Biochemist: The target is a fibronectin type-III domain-containing protein from the flatworm Macrostomum lignano, possibly just one domain of it. Its sequence: MADSTNRQSAPTEALAEQLRIKELIPIGKPDSILLSWIRPSHVLPDKYIITYGAHVAKERVAGEIPGNRDTFQIINLKPNTRYFICITALKGNLHFETLVEARTRGSKGLSLFVAVKSFITSTKLVY
The binder is a 64-residue minibinder, and it starts as: EDEEEDEDILYFLKNHSKRSVIRVIRNLKEYEEDEFADRLEEMVKEYFGITYDEFEELMEELEQ

Here is the predicted structure of the unmutated complex.
């Protein structure tokens, strides 16, 4: 059985890929995480949905913002806590998910990165 | 006071484009982190070797 799976989704994946945000940077504070990114180059999303959670990135919705934005702050977080965060860019029936792990600071100050956290990026399709 | 902050900033500058770094500065100011944004701006200008005019041009480009 060939693994050329999901032929209907291959062109859709190419279109959804145009919704990819770039250079997502989480900035940790004691009770918040500020997100900064580069918007998609060739398409303007209808909106972004930001979700987060201590265990999985979609436990809570932090907000929905217009597609022309490139920043968002998640507030009311516990200090010194790791969070998984997902930014979903949407346009019509298409979406692209970008995941990142970030950590709030323990007491005071502000950090562009918490330790050696990496971006986790995934592509999903909506029908 | 935070030695880790300076190391984080240098790592950030080494791993990101000028445009992305300048975008972070603009976004920090939007969320009222002006003191950190000002320090980052000075380090960015020094690290990338860009003038005040070049920095302003890049900042204006972000609004488009």
């Amino acid at each position: 059985m060939a693994d050329s799976t999901n032929r209907q989704s291959a062109p859709t994946e190419a279109l959804a890929e145009q919704l990819r945000i770039k250079e997502l940077i989480p900035i940790g504070k004691p009770d918040s995480i500020l997100l900064s990114w580069i918007r998609p180059s060739h398409v303007l999303p209808d909106k972004y949905i930001i979700t987060y959670g201590a265990h999985v990135a979609k436990e809570r919705v932090a907000g929905e913002i217009p597609g022309n934005r490139d920043t968002f702050q998640i507030i009311n977080l516990k200090p010194n806590t790791r969070y998984f965060i997902c930014i979903t860019a949407l346009k019509g029936n298409l979406h692209f998910e970008t995941l990142v792990e970030a950590r709030t600071r323990g007491s005071k100050g502000l950090s562009l990165f918490v330790a050696v956290k990496s971006f986790i990026t995934s592509t999903k399709l909506v029908y | 006071e935070d030695e880790e902050e300076d190391e984080d900033i240098l790592y950030f500058l080494k791993n990101h484009s000028k445009r992305s770094v300048i975008r972070v500065i603009r976004n920090l100011k939007e969320y009222e982190e002006d003191e950190f944004a000002d320090r980052l701006e000075e380090m960015v200008k020094e690290y990338f070797g860009i003038t005040y005019d070049e920095f302003e041009e890049l900042m204006e480009e972000l609004e488009q």
Which part of the target does it sit on?

Structural biologist: Mostly strand residues: the target's Glu23, Leu24, Ile25, Ile27, Lys29, Leu34, Ser36, Trp37, Ile38, Thr71, Phe72 and Gln73. Loop residues Arg69, Asp70, Arg105 and Val114 complete the site, so greasy and charged side chains lie close together. All structures and outcomes here are computed, with each predicted complex scored at its interface; none is measured.

Biochemist: Take the binder's helix 2 first. What does R23I do, trading a charged side chain for a greasy one?

Structural biologist: The substitution is favored by the calculation, and the mutant becomes the incumbent. Arg23 packs against the target's Ile38 and Asp70 and forms a salt bridge with Asp70. Ile23 gives that up for light contact with Ser36, Trp37, Ile38 and Asp70, while the binder's Asn27 gains hydrogen bonds to Asp70. A nonpolar side chain probably suits the ground near Trp37 and Ile38, with Asn27 still serving Asp70.

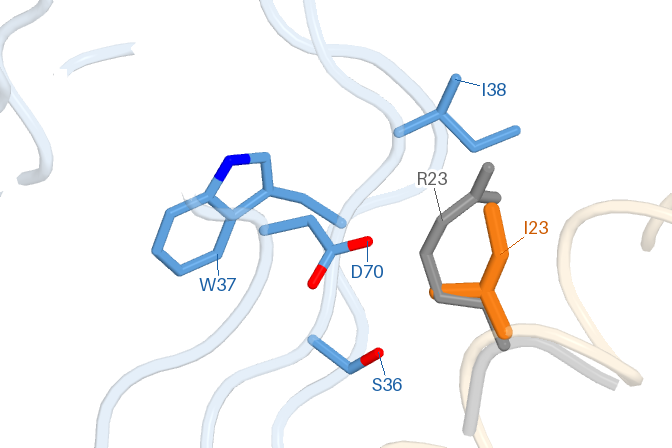
Close-up of R23I, with the old side chain in gray, the new one in orange and the target's Ser36, Trp37, Ile38 and Asp70 in blue. These views use one predicted model apiece and draw its polar contacts as dashes; the text follows the consensus of the predictions, so the two can differ.

Biochemist: Next is helix 1, with F12I. How does the smaller, non-aromatic side chain fare?

Structural biologist: F12I is favored too, and it joins R23I in the incumbent. Phe12 packs on the target's Ile25 and Phe113; Ile12 keeps only Ile25. Around it, the binder's His16 now packs on Glu23 and Phe36 on Ile27, though Tyr31 loses Thr71. Perhaps the smaller side chain lets these neighbors settle closer.

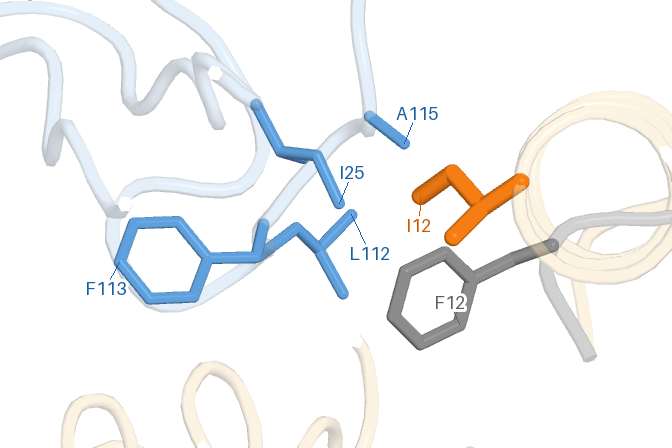
Close-up of F12I with the target's Ile25, Leu112, Phe113 and Ala115.

Biochemist: Back on helix 2, what about S20V, a small polar residue becoming a greasy one?

Structural biologist: The calculation strongly disfavors it, so the incumbent stays. Ser20 hydrogen-bonds to the target's Glu23 and packs on Glu23 and Ile38. Val20 loses the hydrogen bond but adds packing on Ile25. Nearby, Val24 loses Ile25, while Leu28 and Phe36 both lose Ile27. Those lost greasy contacts may be the larger cost, though the contacts alone don't settle it.

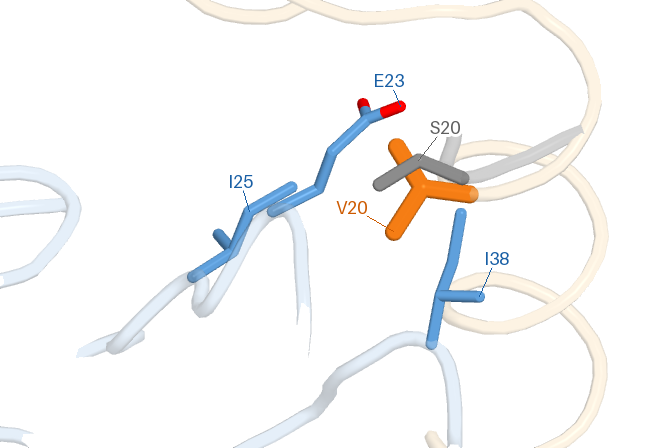
Close-up of S20V with the target's Glu23, Ile25 and Ile38.

Biochemist: Now a double mutant where helix 2 ends and a loop begins: Y31P with E33K. What is predicted?

Structural biologist: The pair is strongly disfavored and is dropped. In the incumbent, Tyr31 packs on the target's Leu34 and Gln73, and Glu33 forms a salt bridge with Lys29. With both substitutions, the prediction no longer places the binder reliably. Proline tends to disrupt helices, and Lys33 would set positive charge against Lys29; either could contribute, and the pair cannot say which matters more.

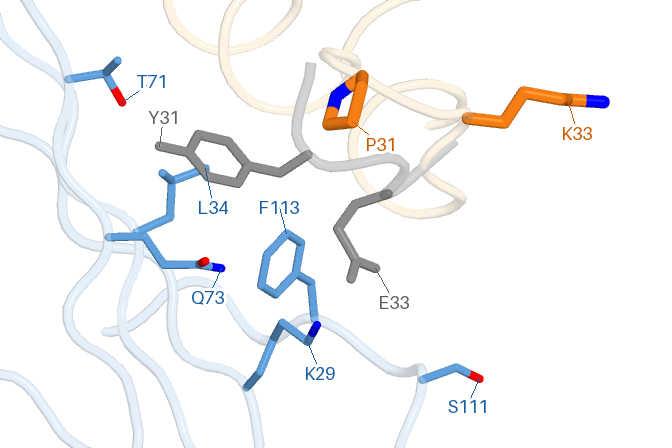
Close-up of Y31P and E33K, the mutant laid onto the earlier design's pose, with the target's Lys29, Leu34, Thr71, Gln73, Ser111 and Phe113.

Biochemist: What happens with L28M, one greasy side chain for another in helix 2?

Structural biologist: It is disfavored, and the incumbent keeps its leucine. Leu28 packs on the target's Ile27 and Leu34, whereas Met28 holds only Ile27. The binder's Phe36 also loses Ile27. Methionine is nonpolar as well, so the likely issue is shape rather than greasiness.

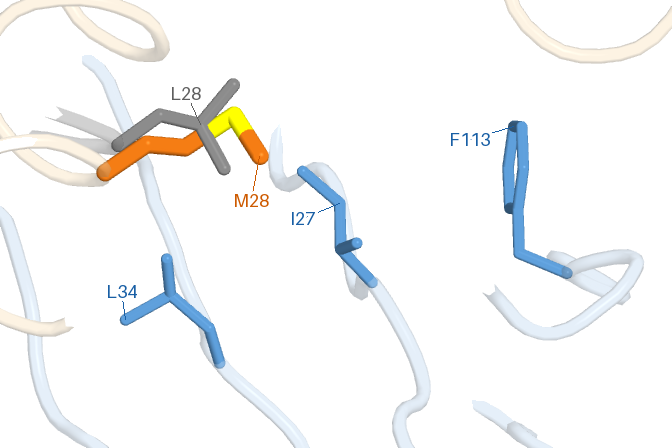
Close-up of L28M with the target's Ile27, Leu34 and Phe113.

Biochemist: E4R reverses a charge in helix 1. Does that register?

Structural biologist: Hardly: the calculation neither favors nor disfavors it, and Glu4 stays. In the incumbent, Glu4 only grazes the target's Arg105, and Arg4 does the same. Like charges should repel, but contact this slight probably leaves little to gain or lose.

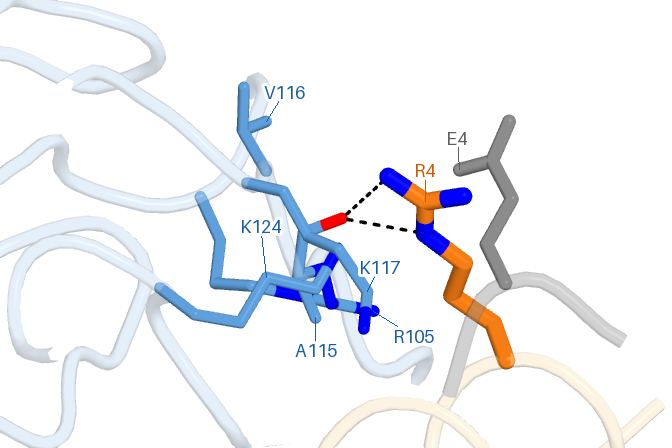
Close-up of E4R with the target's Arg105, Ala115, Val116, Lys117 and Lys124.

Biochemist: Then D8E in helix 1 together with N27M in helix 2?

Structural biologist: The double mutant is disfavored and goes no further. Asp8 lies lightly against the target's Val114; Glu8 gains a salt bridge with Arg105, packing on Leu112 and Phe113, and a hydrogen bond to the Phe113 backbone. Asn27, which hydrogen-bonds to Ser36 and packs on Thr71, becomes a Met27 that packs on Leu34, Leu35, Ser36 and Thr71. Meanwhile the binder's Leu28 loses Ile27 and Leu34, Phe36 loses Ile27, and Arg19 comes near the target's Arg39, a like charge. The losses may outweigh the gains, but the two substitutions can't be separated.

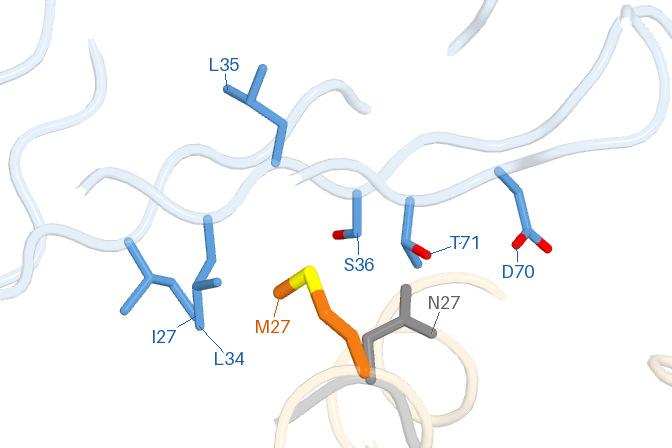
Close-up of N27M with the target's Ile27, Leu34, Leu35, Ser36, Asp70 and Thr71.

Biochemist: How about R26A, which trims a long charged side chain in helix 2 to a methyl group?

Structural biologist: That is disfavored, so Arg26 remains. It forms a salt bridge with the target's Asp70, and Ala26 has no lasting contact with the target. Tyr31 picks up packing on Thr71, evidently too little to compensate. The simplest inference is that Asp70 calls for a positive partner here.

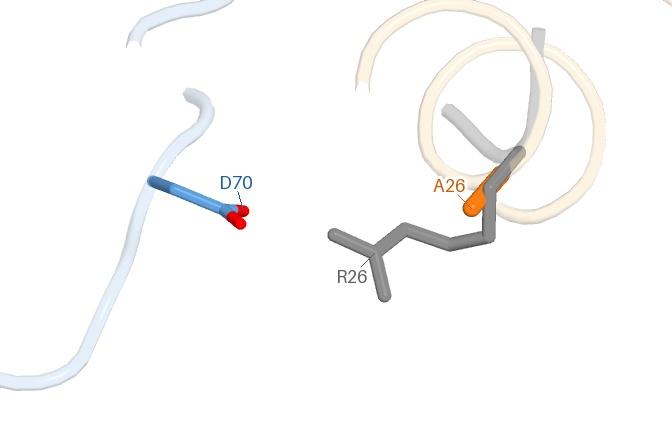
Close-up of R26A with the target's Asp70.

Biochemist: And E5V in helix 1, from charged to greasy?

Structural biologist: No real change by the calculation, and the incumbent stands. Glu5 has no steady contact with the target, and Val5 merely brushes Phe113. So light a touch probably counts for little.

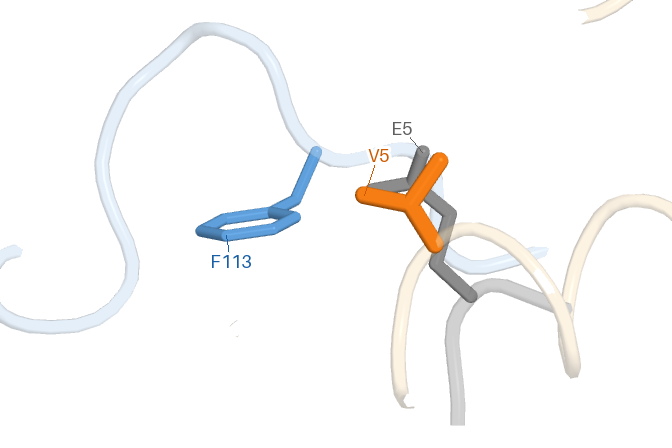
Close-up of E5V with the target's Phe113.

Biochemist: Position 27 again, this time N27W. Does a large aromatic work there?

Structural biologist: It is strongly disfavored, and Asn27 stays. Asn27 hydrogen-bonds to the target's Ser36 and packs on Thr71; with Trp27, the binder's predicted placement becomes unreliable. Tryptophan is probably too bulky for a spot filled by a small polar residue.

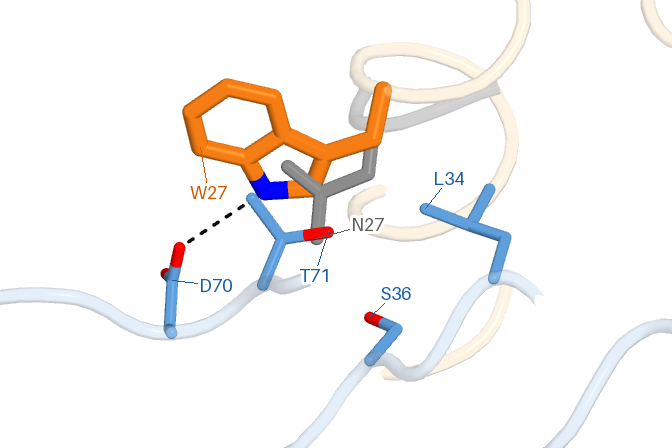
Close-up of N27W with the target's Leu34, Ser36, Asp70 and Thr71.

Biochemist: What of E1S at the binder's first residue, paired with S20M in helix 2?

Structural biologist: The pair is favored, and both substitutions enter the incumbent. Residue 1 has no steady target contact before or after. Met20 gives up Ser20's hydrogen bond to the target's Glu23 but packs on Glu23, Ile25, Ser36, Trp37 and Ile38. The binder's His16 loses Glu23 and Phe36 loses Ile27. Met20's broad greasy contact is the likelier source of the gain, though S20M isn't tested alone. Val20 reaches fewer of these residues, so length may matter as well as greasiness.

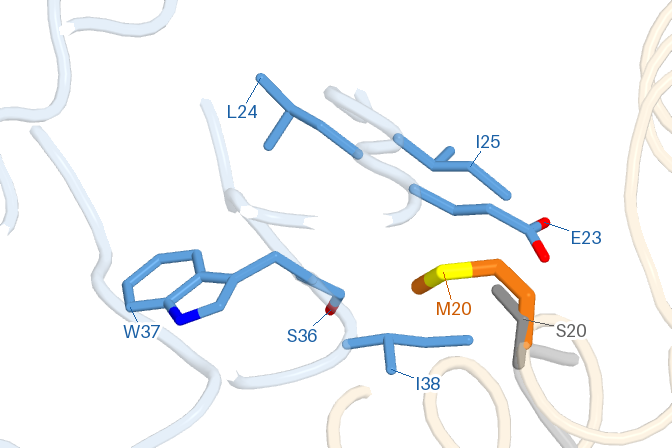
Close-up of S20M with the target's Glu23, Leu24, Ile25, Ser36, Trp37 and Ile38.

Biochemist: Consider Y11R in helix 1 with F36L in helix 3. What is the verdict?

Structural biologist: Strongly disfavored; neither is kept. Residue 11 has no steady target contact as Tyr or Arg. Phe36 lightly touches the target's Ile27, and Leu36 loses even that, while the binder's Ile12 stops packing on Ile25. These losses look small for so large a drop, so the contacts don't fully explain it, nor do they say which substitution is responsible.

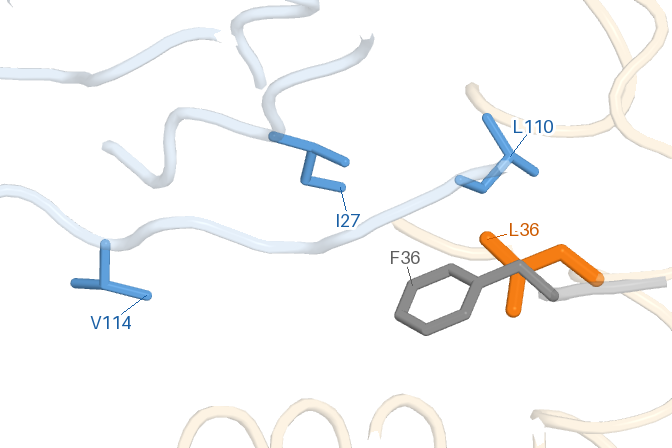
Close-up of F36L with the target's Ile27, Leu110 and Val114.

Biochemist: Is R19K in helix 2, with its charge preserved, any different?

Structural biologist: Not noticeably; the calculation rates it level with the incumbent, which keeps Arg19. Both side chains pack on the target's Ile38. Each is long and positively charged, which plausibly makes them interchangeable.

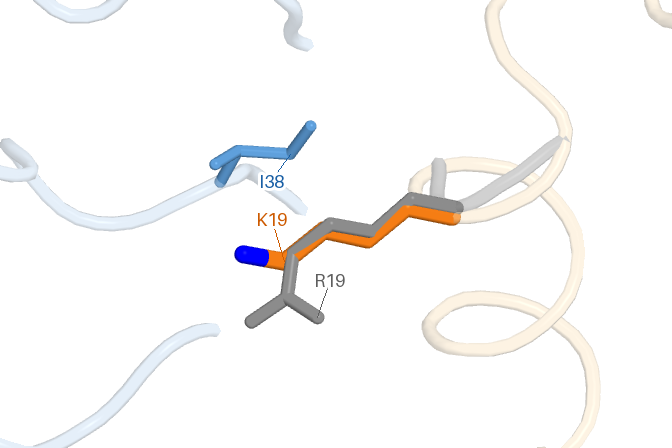
Close-up of R19K with the target's Ile38.

Biochemist: And E42K, a charge reversal in helix 3?

Structural biologist: It is neutral in the calculation, so Glu42 stays. Neither Glu42 nor Lys42 has steady contact with the target, which likely explains the indifference.

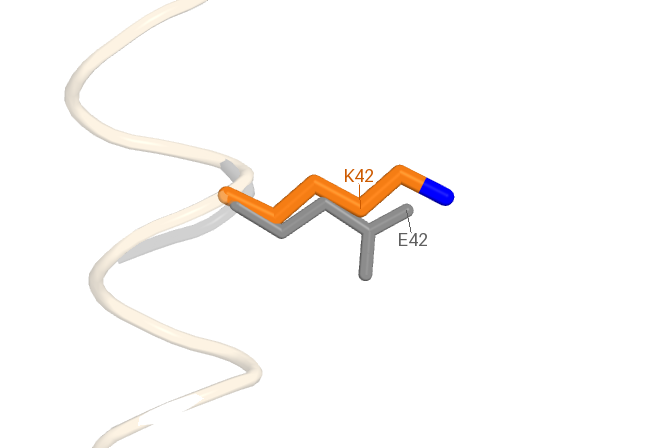
Close-up of E42K, where no target residue is close enough to be drawn.

Biochemist: Next, N15H in helix 1 together with Y31E in helix 2?

Structural biologist: The pair comes out about even, and the incumbent is unchanged. Residue 15 has no steady target contact either way. Tyr31 packs on the target's Leu34, Thr71 and Gln73; Glu31 keeps Leu34 and gains a salt bridge with Lys29. The binder's Asn27 adds a hydrogen bond to Thr71, but Glu30 loses its salt bridge with Arg69. The new charge pairing may roughly offset what is lost.

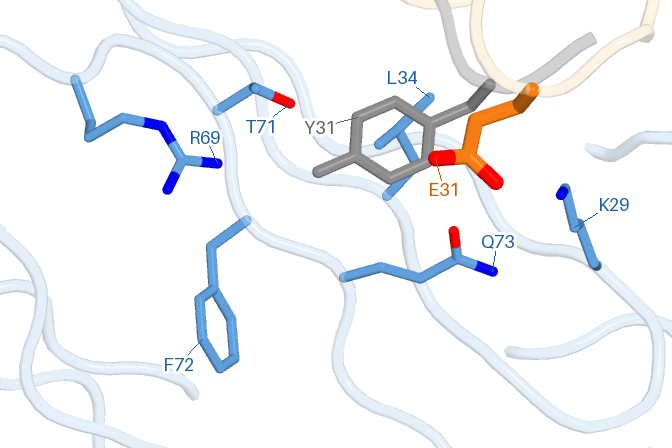
Close-up of Y31E with the target's Lys29, Leu34, Arg69, Thr71, Phe72 and Gln73.

Biochemist: What about F36Y in helix 3, which keeps the ring and adds a hydroxyl?

Structural biologist: It is neither favored nor disfavored, so Phe36 stays. Phe36 just touches the target's Ile27, while Tyr36 packs on Ile27 and Val114. That extra packing doesn't show in the outcome, and the contacts don't say why.

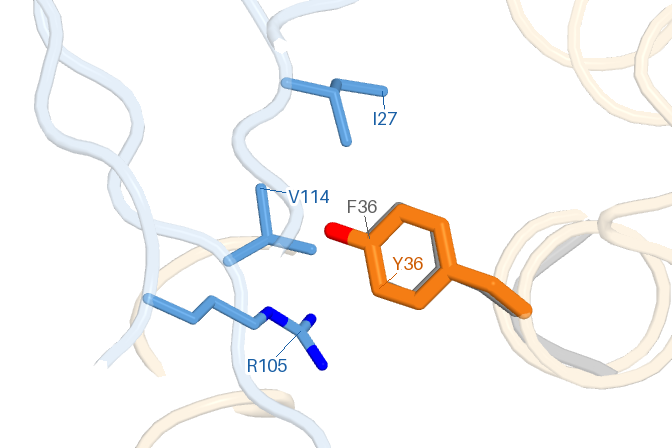
Close-up of F36Y with the target's Ile27, Arg105 and Val114.

Biochemist: Where does that leave the incumbent?

Structural biologist: It carries E1S, F12I, S20M and R23I, and is strongly favored over the starting design by the calculation. Whether it really binds is unknown.
The final sequence: SDEEEDEDILYILKNHSKRMVIIVIRNLKEYEEDEFADRLEEMVKEYFGITYDEFEELMEELEQ

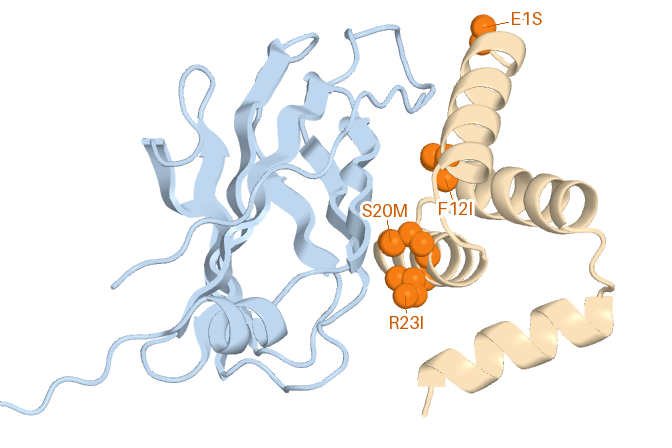
The whole final complex, with the target in pale blue, the binder in pale orange and the side chains that differ from the start as orange spheres.

Biochemist: So what does this target want from a binder?

Structural biologist: The predictions favor a greasy center with polar and charged contacts around it. Binder position 12 does better with Ile than Phe against the target's Ile25. Position 20 seems to want a long, flexible greasy side chain: Met is favored alongside E1S, while Val alone is strongly disfavored. Position 23 prefers Ile to Arg near Trp37 and Ile38, and position 28 prefers Leu to Met against Ile27 and Leu34.

Position 27 should stay a small polar Asn, facing Ser36, Asp70 and Thr71. Trp is strongly disfavored there, and Met is disfavored in a pair with D8E. Arg26 should be kept for Asp70. Position 19 accepts Arg or Lys.

Some lessons are looser. Avoid Y31P with E33K, although Tyr31 itself isn't essential, since Glu passes alongside N15H. At position 36 either Phe or Tyr serves, while Leu is suspect only in combination with Y11R. Charge at position 4 matters little in the one swap tried, despite a predicted salt bridge from Glu4 to Arg105 in the final design. His16 and Ser17, which hydrogen-bond to Glu23, and Glu30, which pairs with Arg69, are never varied, so keeping them is sensible but untested. Positions 5 and 42 barely affect the prediction, which leaves them free for other needs.